Designing a minibinder for an ArsR-type helix-turn-helix protein

The target, an HTH arsR-type domain-containing protein from Actinomycetes: MAATQQYVYPDRDEIRIEAVLAALADPVRLDMVRQLADAGSEISCSGFDVAVTKSTLTHHLRTLREAGIIMGRQQGTARYNSLRRNDLDELFPGLLQGVLAARR

The starting binder, 94 residues long: RLRRLSDDPELRRLDDEIKERFKERSATDPSFRDAYDAAETDEEIVAVNYAFFLEEAGGDRERADRLMRIALLELREYDPELAERRAEAYAALV

The predicted pose of the binder on its target:
Amino acid sequence: MAATQQYVYPDRDEIRIEAVLAALADPVRLDMVRQLADAGSEISCSGFDVAVTKSTLTHHLRTLREAGIIMGRQQGTARYNSLRRNDLDELFPGLLQGVLAARR
Amino acid sequence: RLRRLSDDPELRRLDDEIKERFKERSATDPSFRDAYDAAETDEEIVAVNYAFFLEEAGGDRERADRLMRIALLELREYDPELAERRAEAYAALV
């Protein structure tokens, strides 16, 4: 059960556009989303190529998770992050595509 | 004593240098990656950060403490409440 990870994140029906936009309005979080999209698969915390400390990375991951942009999967002692792409594409057609295409 | 990371170019330079060392270590050391990825609680996250800083400081506690305080200043610019919780965990560690 995903809730056993003890993180709070919205069900599909609870994702709000203003929360998604707010979470994407940071250059580090935007880069993390691009990395997830480019990988096409999940990424562990240490797998992100970002110039922030572990303390700050966990803040960014929580922000993305609580907005409904990513979800986590526990495997062993590590948590792997993946993009909730199907949910976002269904709820907000074209949004993620536009964000990913604006590679500046 | 320090106001904000963004207000002090020397602190930002030190912060950038340690982050590049972190990236290099993450790319080349599986057991470091495993420990980093396993940390989830405030206490665990602070402990793994401090262990890395102490290692990079060659065991020099005063330098490691400085690096840890810089990391907490960075977090405070994003999330002051979380930074306060992490600062409390750090104080309990040392």

The site centred on the target's Thr53 and the helix that follows it, including Lys54, Ser55, Thr56, Thr58, His59 and His60. Beside these lay the target's Ser44 to Ser46, a loop running through Asp49 and Ala51, and a strand bearing Ala78 and Arg79. All structures and binding effects described here were computed rather than observed.

Each design applied replacements to the incumbent, the best binder up to that point. Replacements were carried forward only when their design became the new incumbent.

The first design made N49D in the binder's third helix, where Asn49 lay against the target's Lys54 and hydrogen-bonded to Ser55. The variant showed greatly improved predicted binding and became the incumbent. The binder's Asp49 kept that bond, added bonds to the backbone of the target's Lys54 and Ser55, and touched Thr53, while the binder's Glu74 lost its bonds to Thr53. Backbone NH groups are exposed at the start of a helix, and a carboxylate probably capped them better than a neutral amide could.

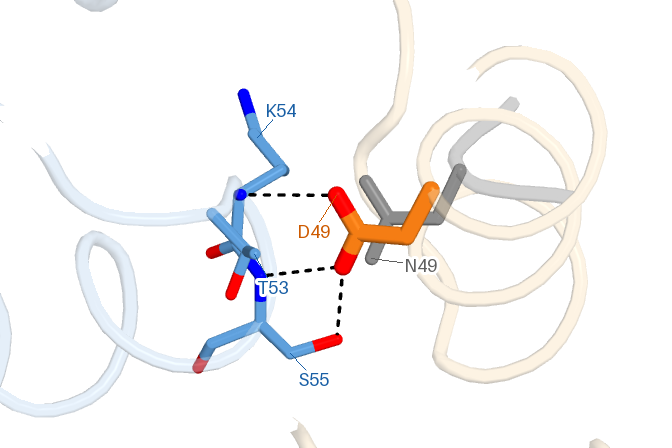
N49D beside the target's Thr53, Lys54 and Ser55, with the old side chain gray, the new one orange and target residues blue. Here and below, any dashes link polar atoms that lie close in one sampled model; the text follows the consensus of the predictions, so the two can differ.

I45M/A71G changed the binder's Ile45, which rested on the target's Lys54, Ser55 and Thr58, and its Ala71, which grazed Thr53 and Thr56. The modelled complex appeared far less stable than the incumbent's. No reliable binding arrangement emerged, so new contacts could not be assigned. Methionine may have fitted worse than branched isoleucine, or glycine may have loosened the binder's fourth helix.

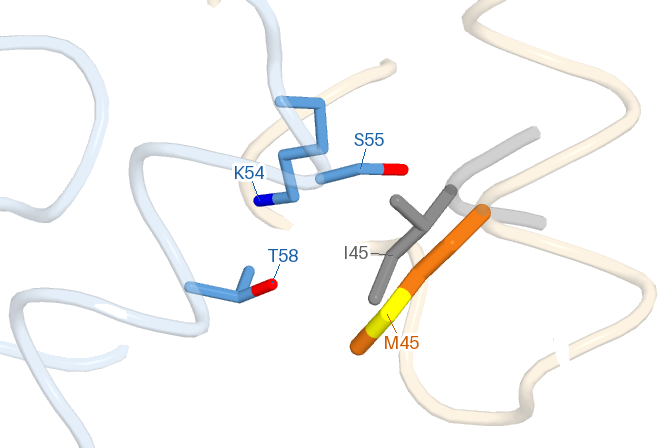
I45M with the target's Lys54, Ser55 and Thr58.

K19G removed a first-helix side chain that touched the target's Ala51. In silico, affinity hardly changed. Glycine only skimmed the target's Ala51 and Val52, suggesting that the lysine's contact had contributed little.

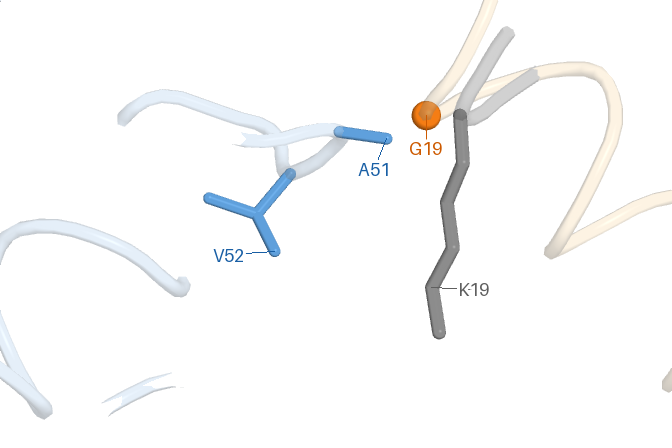
K19G near the target's Ala51 and Val52.

Y36L/V46A replaced the binder's Tyr36, a second-helix residue lying against the target's Cys45, Ser46, Lys54 and Leu57, and its Val46, which had no lasting target contact. The pair was predicted to make a better binder and became the incumbent. Leu36 kept the contact with the target's Ser46 and a backbone hydrogen bond to Lys54 but gave up the rest, and Ala46 stayed clear of the target. These contacts did not explain the gain, and neither replacement could be credited alone.

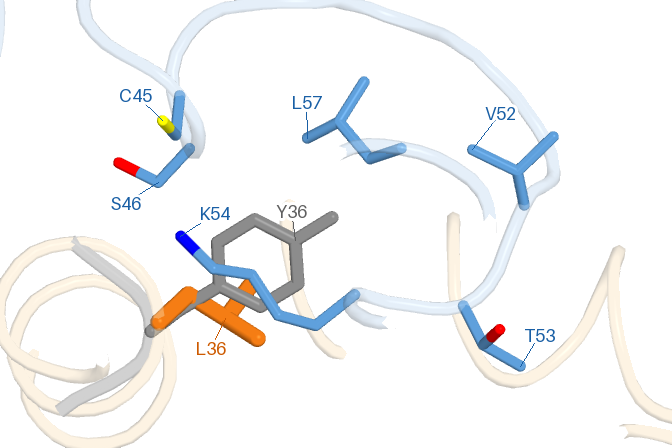
Y36L with the target's Cys45, Ser46, Lys54 and Leu57.

K23R altered a first-helix lysine that lay along the target's Asp49, Val50 and Ala51, forming a salt bridge with that aspartate. The variant showed essentially unchanged predicted binding. Arginine preserved both the bridge and the packing, as might be expected of another long, positive side chain.

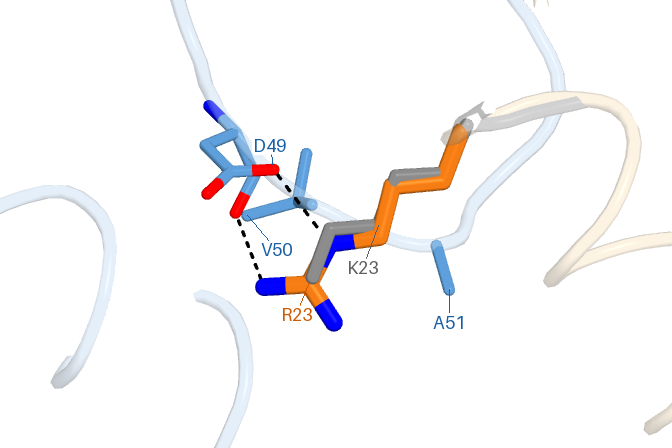
K23R beside the target's Asp49, Val50 and Ala51.

R33N/L75D changed the binder's Arg33, which touched the target's Ser46, and its fourth-helix Leu75, which touched Ser55. The computed complex appeared about as stable as the incumbent's. Asn33 kept its contact and Asp75 hydrogen-bonded to the target's Ser55 and Thr56, but the binder's Asp49 lost its bond to the Ser55 side chain. The new bonds may simply have offset the lost one.

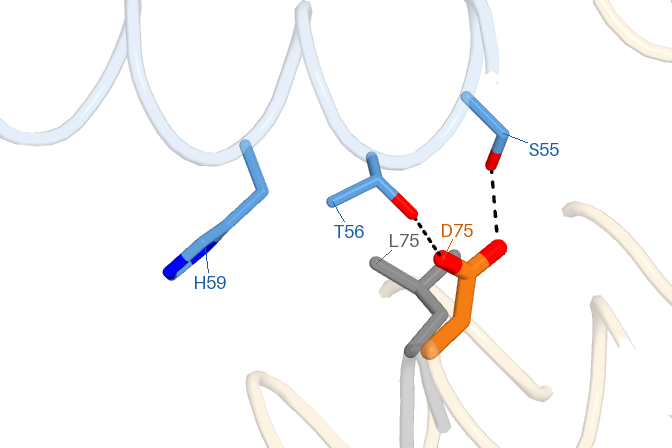
L75D with the target's Ser55, Thr56 and His59.

D15S/R86L replaced the binder's Asp15, which had no regular target contact, and its fifth-helix Arg86, which hydrogen-bonded to the target's Thr58 and the backbone of Ser55. In silico, the pair raised affinity, and this design became the incumbent. Ser15 remained off the interface, Leu86 settled against the target's Ser55, and the binder's Phe22 and Leu36 gained contact with Lys54. Removing a positive charge near the target's Lys54 and Arg62 may have outweighed the lost bonds, although the replacements were not separated.

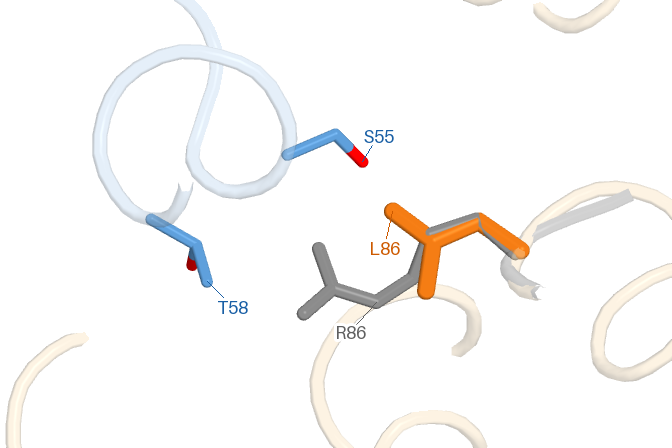
R86L beside the target's Ser55 and Thr58.

K23L returned to the binder lysine that formed a salt bridge with the target's Asp49. It was predicted to leave binding about the same. Leucine lost the bridge but still covered the target's Asp49, Val50 and Ala51. Since lysine, arginine and leucine fared alike, the charge pair was probably worth little.

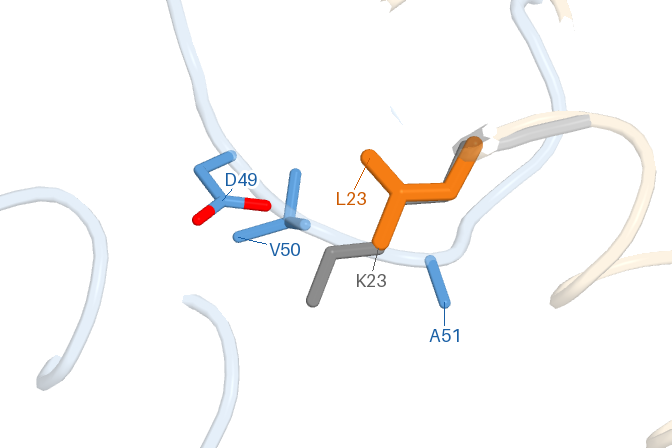
K23L against the target's Asp49, Val50 and Ala51.

L36F/F53L changed the binder's Leu36, in contact with the target's Ser46 and Lys54, and its Phe53, which just brushed Thr53. The variant showed no clear change in predicted binding. Phe36 additionally reached the target's Cys45, Thr53 and Leu57, while Leu53 had no persistent contact. A ring evidently could fit at binder position 36, so the earlier gain was hard to attribute simply to a smaller side chain.

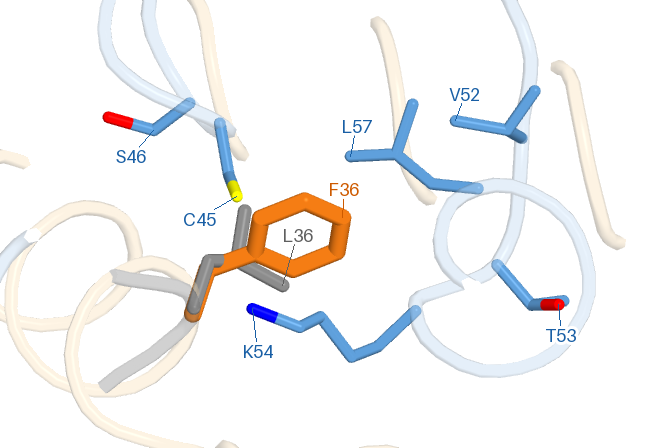
L36F with the target's Cys45, Ser46, Thr53, Lys54 and Leu57.

D49Q/L75F replaced the binder's Asp49, hydrogen-bonded to the target's Lys54 and Ser55, and its Leu75, which rested on Ser55. The modelled complex appeared much less stable than the incumbent's. Gln49 nevertheless made the same bonds, and Phe75 spread across the target's Ser55, Thr56 and His59, though the binder's Leu82 lost touch with His59. Losing the negative charge was a plausible cause, consistent with aspartate's advantage over asparagine, but the bulky ring could also have contributed.

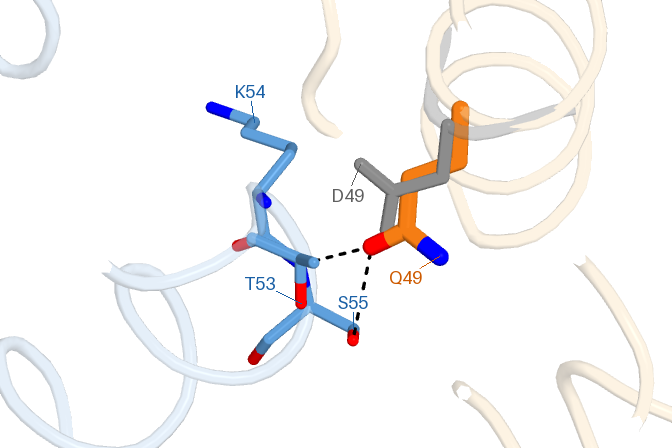
D49Q beside the target's Thr53, Lys54 and Ser55.

E55R/E84A changed glutamates in the binder's third and fifth helices, neither in sustained contact with the target. In silico, affinity stayed about level. The new side chains were also off the interface, which suggested that charge this far from the site mattered little.

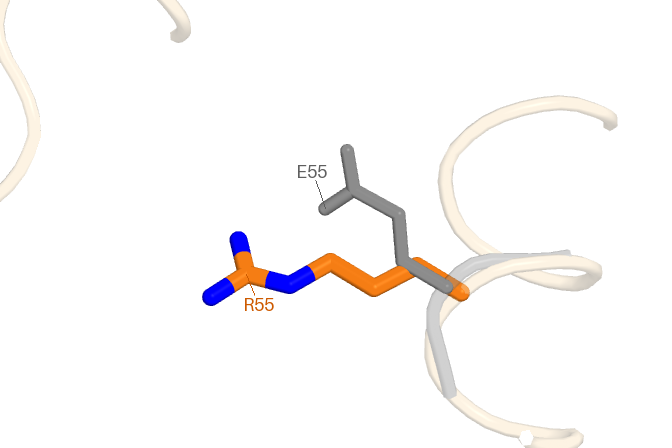
E55R, with no target residue close enough to be drawn.

F22M/A39R replaced the binder's first-helix Phe22, which lay against the target's Thr53 and Lys54, and its loop residue Ala39, whose backbone hydrogen-bonded to Lys54. The pair was predicted to make a poorer binder. Met22 touched only Thr53, while Arg39 kept the backbone bond. Either the missing ring or an added positive charge near the target's Lys54 could have been responsible.

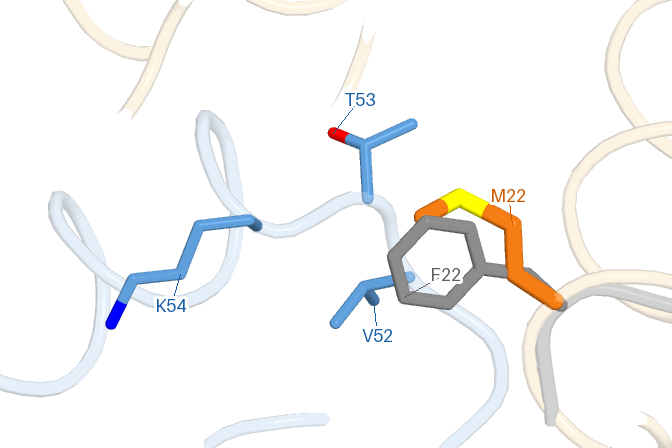
F22M with the target's Val52, Thr53 and Lys54.

D79Q altered a binder loop residue that touched and hydrogen-bonded to the target's His59. The variant showed reduced predicted binding. Glutamine kept the contact but lost the bond, suggesting that a short, charged acceptor suited this histidine better than a longer, neutral one.

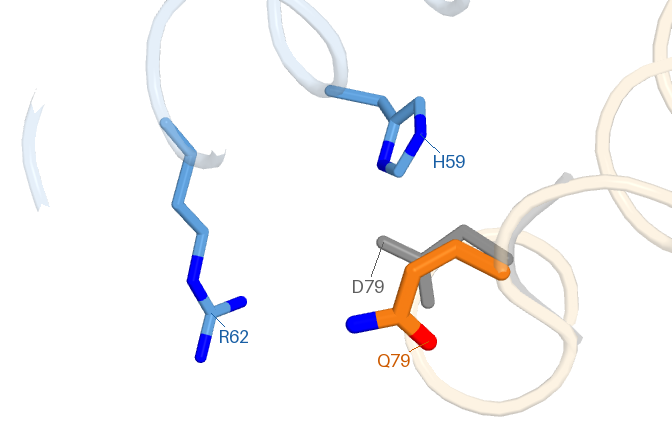
D79Q near the target's His59 and Arg62.

K19F/F22V changed the binder's Lys19, then touching the target's Ala51 and Val52, and its Phe22, against Thr53 and Lys54. The computed complex appeared less stable than the incumbent's. Phe19 met the target's Ala51 and Thr53, and Val22 reached only Thr53. As with methionine, losing the ring at binder position 22 accompanied a decline, though again alongside another replacement.

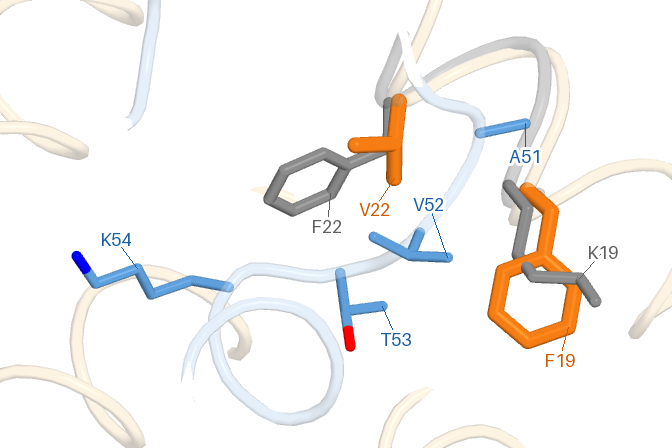
K19F/F22V with the target's Ala51, Val52, Thr53 and Lys54.

F22Y added a hydroxyl to the binder ring that rested on the target's Thr53 and Lys54. In silico, affinity was largely unaltered. Tyr22 lay against the target's Val52 and Thr53 and hydrogen-bonded to the Lys54 backbone. Either aromatic residue seemed to serve, perhaps because the new bond merely repaid the cost of taking a hydroxyl out of water.

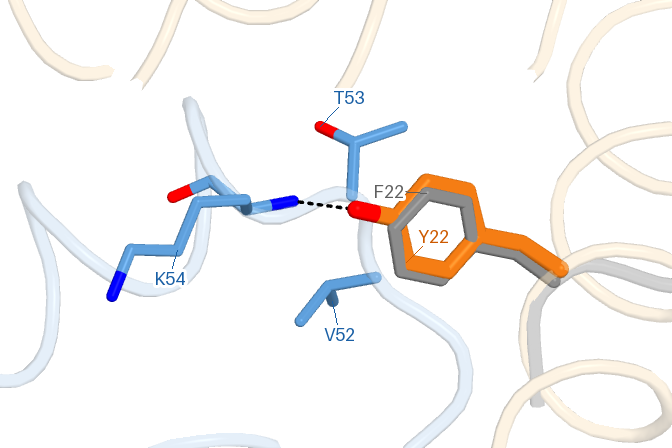
F22Y beside the target's Val52, Thr53 and Lys54.

I45M/D49R replaced the binder's Ile45, against the target's Lys54, Ser55 and Thr58, and its Asp49, hydrogen-bonded to Lys54 and Ser55. The pair was predicted to make a far poorer binder, and its placement on the target was too uncertain to read contacts. Arginine would have brought bulk and positive charge to a helix end that appeared to prefer a carboxylate. However, I45M had featured in the earlier design that could not be placed, so either replacement might have sufficed.

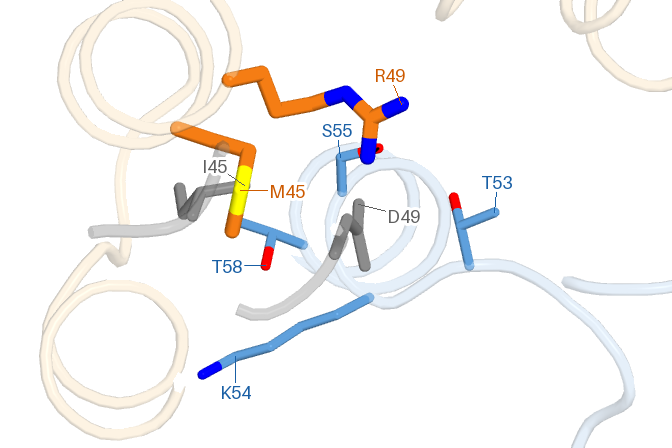
I45M/D49R with the target's Thr53, Lys54, Ser55 and Thr58.

F22Y/Y78M changed the binder's Phe22, against the target's Thr53 and Lys54, and its fourth-helix Tyr78, against Thr56, His59 and His60. The variant showed about the same predicted binding. Tyr22 behaved as before, and Met78 covered the target's Thr56 and His59 but not His60. Since F22Y alone had been neutral, the ring at binder position 78 appeared dispensable.

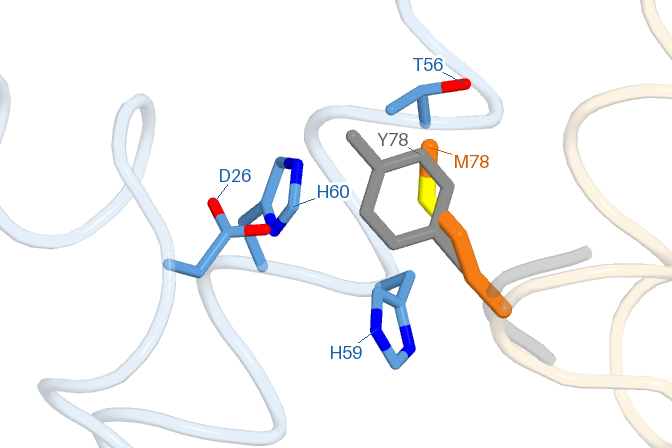
Y78M with the target's Asp26, Thr56, His59 and His60.

A39M/R85F replaced the binder's Ala39, whose backbone bonded to the target's Lys54, and its Arg85, which sat near the like-charged Arg62. The modelled complex appeared far less stable than the incumbent's. Met39 lost that bond, instead touching the target's Gln74 and Arg79 and forming a backbone bond with Thr77. The binder's Glu40 switched its salt bridge from Arg79 to Lys54, and Phe85 found no stable partner. Methionine may have displaced the loop, outweighing any relief of repulsion, but neither replacement was tested alone.

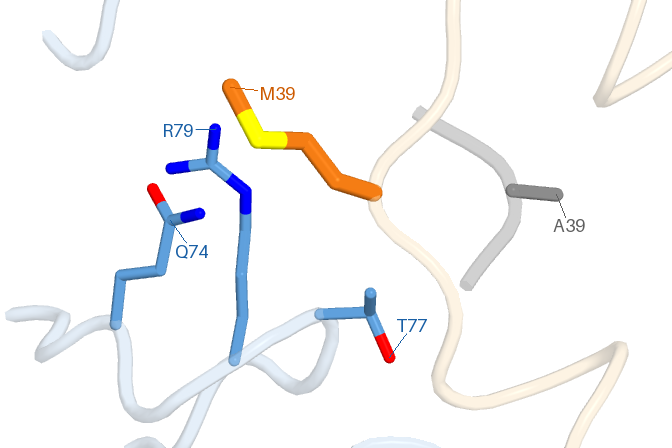
A39M with the target's Gln74, Thr77 and Arg79, the old binder laid onto the new pose.

The best design overall carried D15S/Y36L/V46A/N49D/R86L. It was predicted to bind far better than the starting binder, with a confidently modelled interface.

Its sequence: RLRRLSDDPELRRLSDEIKERFKERSATDPSFRDALDAAETDEEIAAVDYAFFLEEAGGDRERADRLMRIALLELREYDPELAERLAEAYAALV

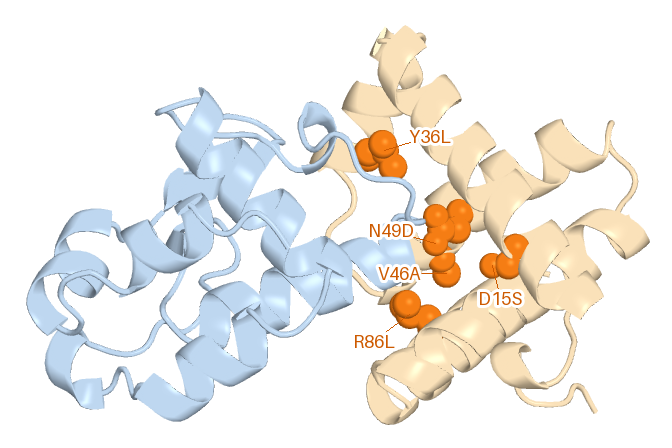
The final complex, with the target pale blue, the binder pale orange and side chains that differ from the start as orange spheres.

Above all, the predictions favored a short, negative side chain at binder position 49, capping the target's helix at Lys54 and Ser55. They also favored aspartate at binder position 79, hydrogen-bonded to the target's His59. Paired replacements gave weaker support for an aromatic ring at binder position 22 over the target's Thr53 and Lys54, isoleucine at 45 against Lys54, Ser55 and Thr58, a small residue at 39, and leucine at 36 and 86, the last two alongside Ala46 and Ser15. The binder's Asp37, bonded to the target's Ser44 and Ser46, and its Glu40, paired with Arg79, were part of the modelled interface but were never varied.

Binder positions 19, 23 and 78 tolerated change, and extra contacts alone did not reliably improve predicted binding. The predictions argued against neutral or positive residues at binder position 49 and glutamine at 79 and, less certainly, against methionine at 45, large side chains at 39 and loss of the ring at 22.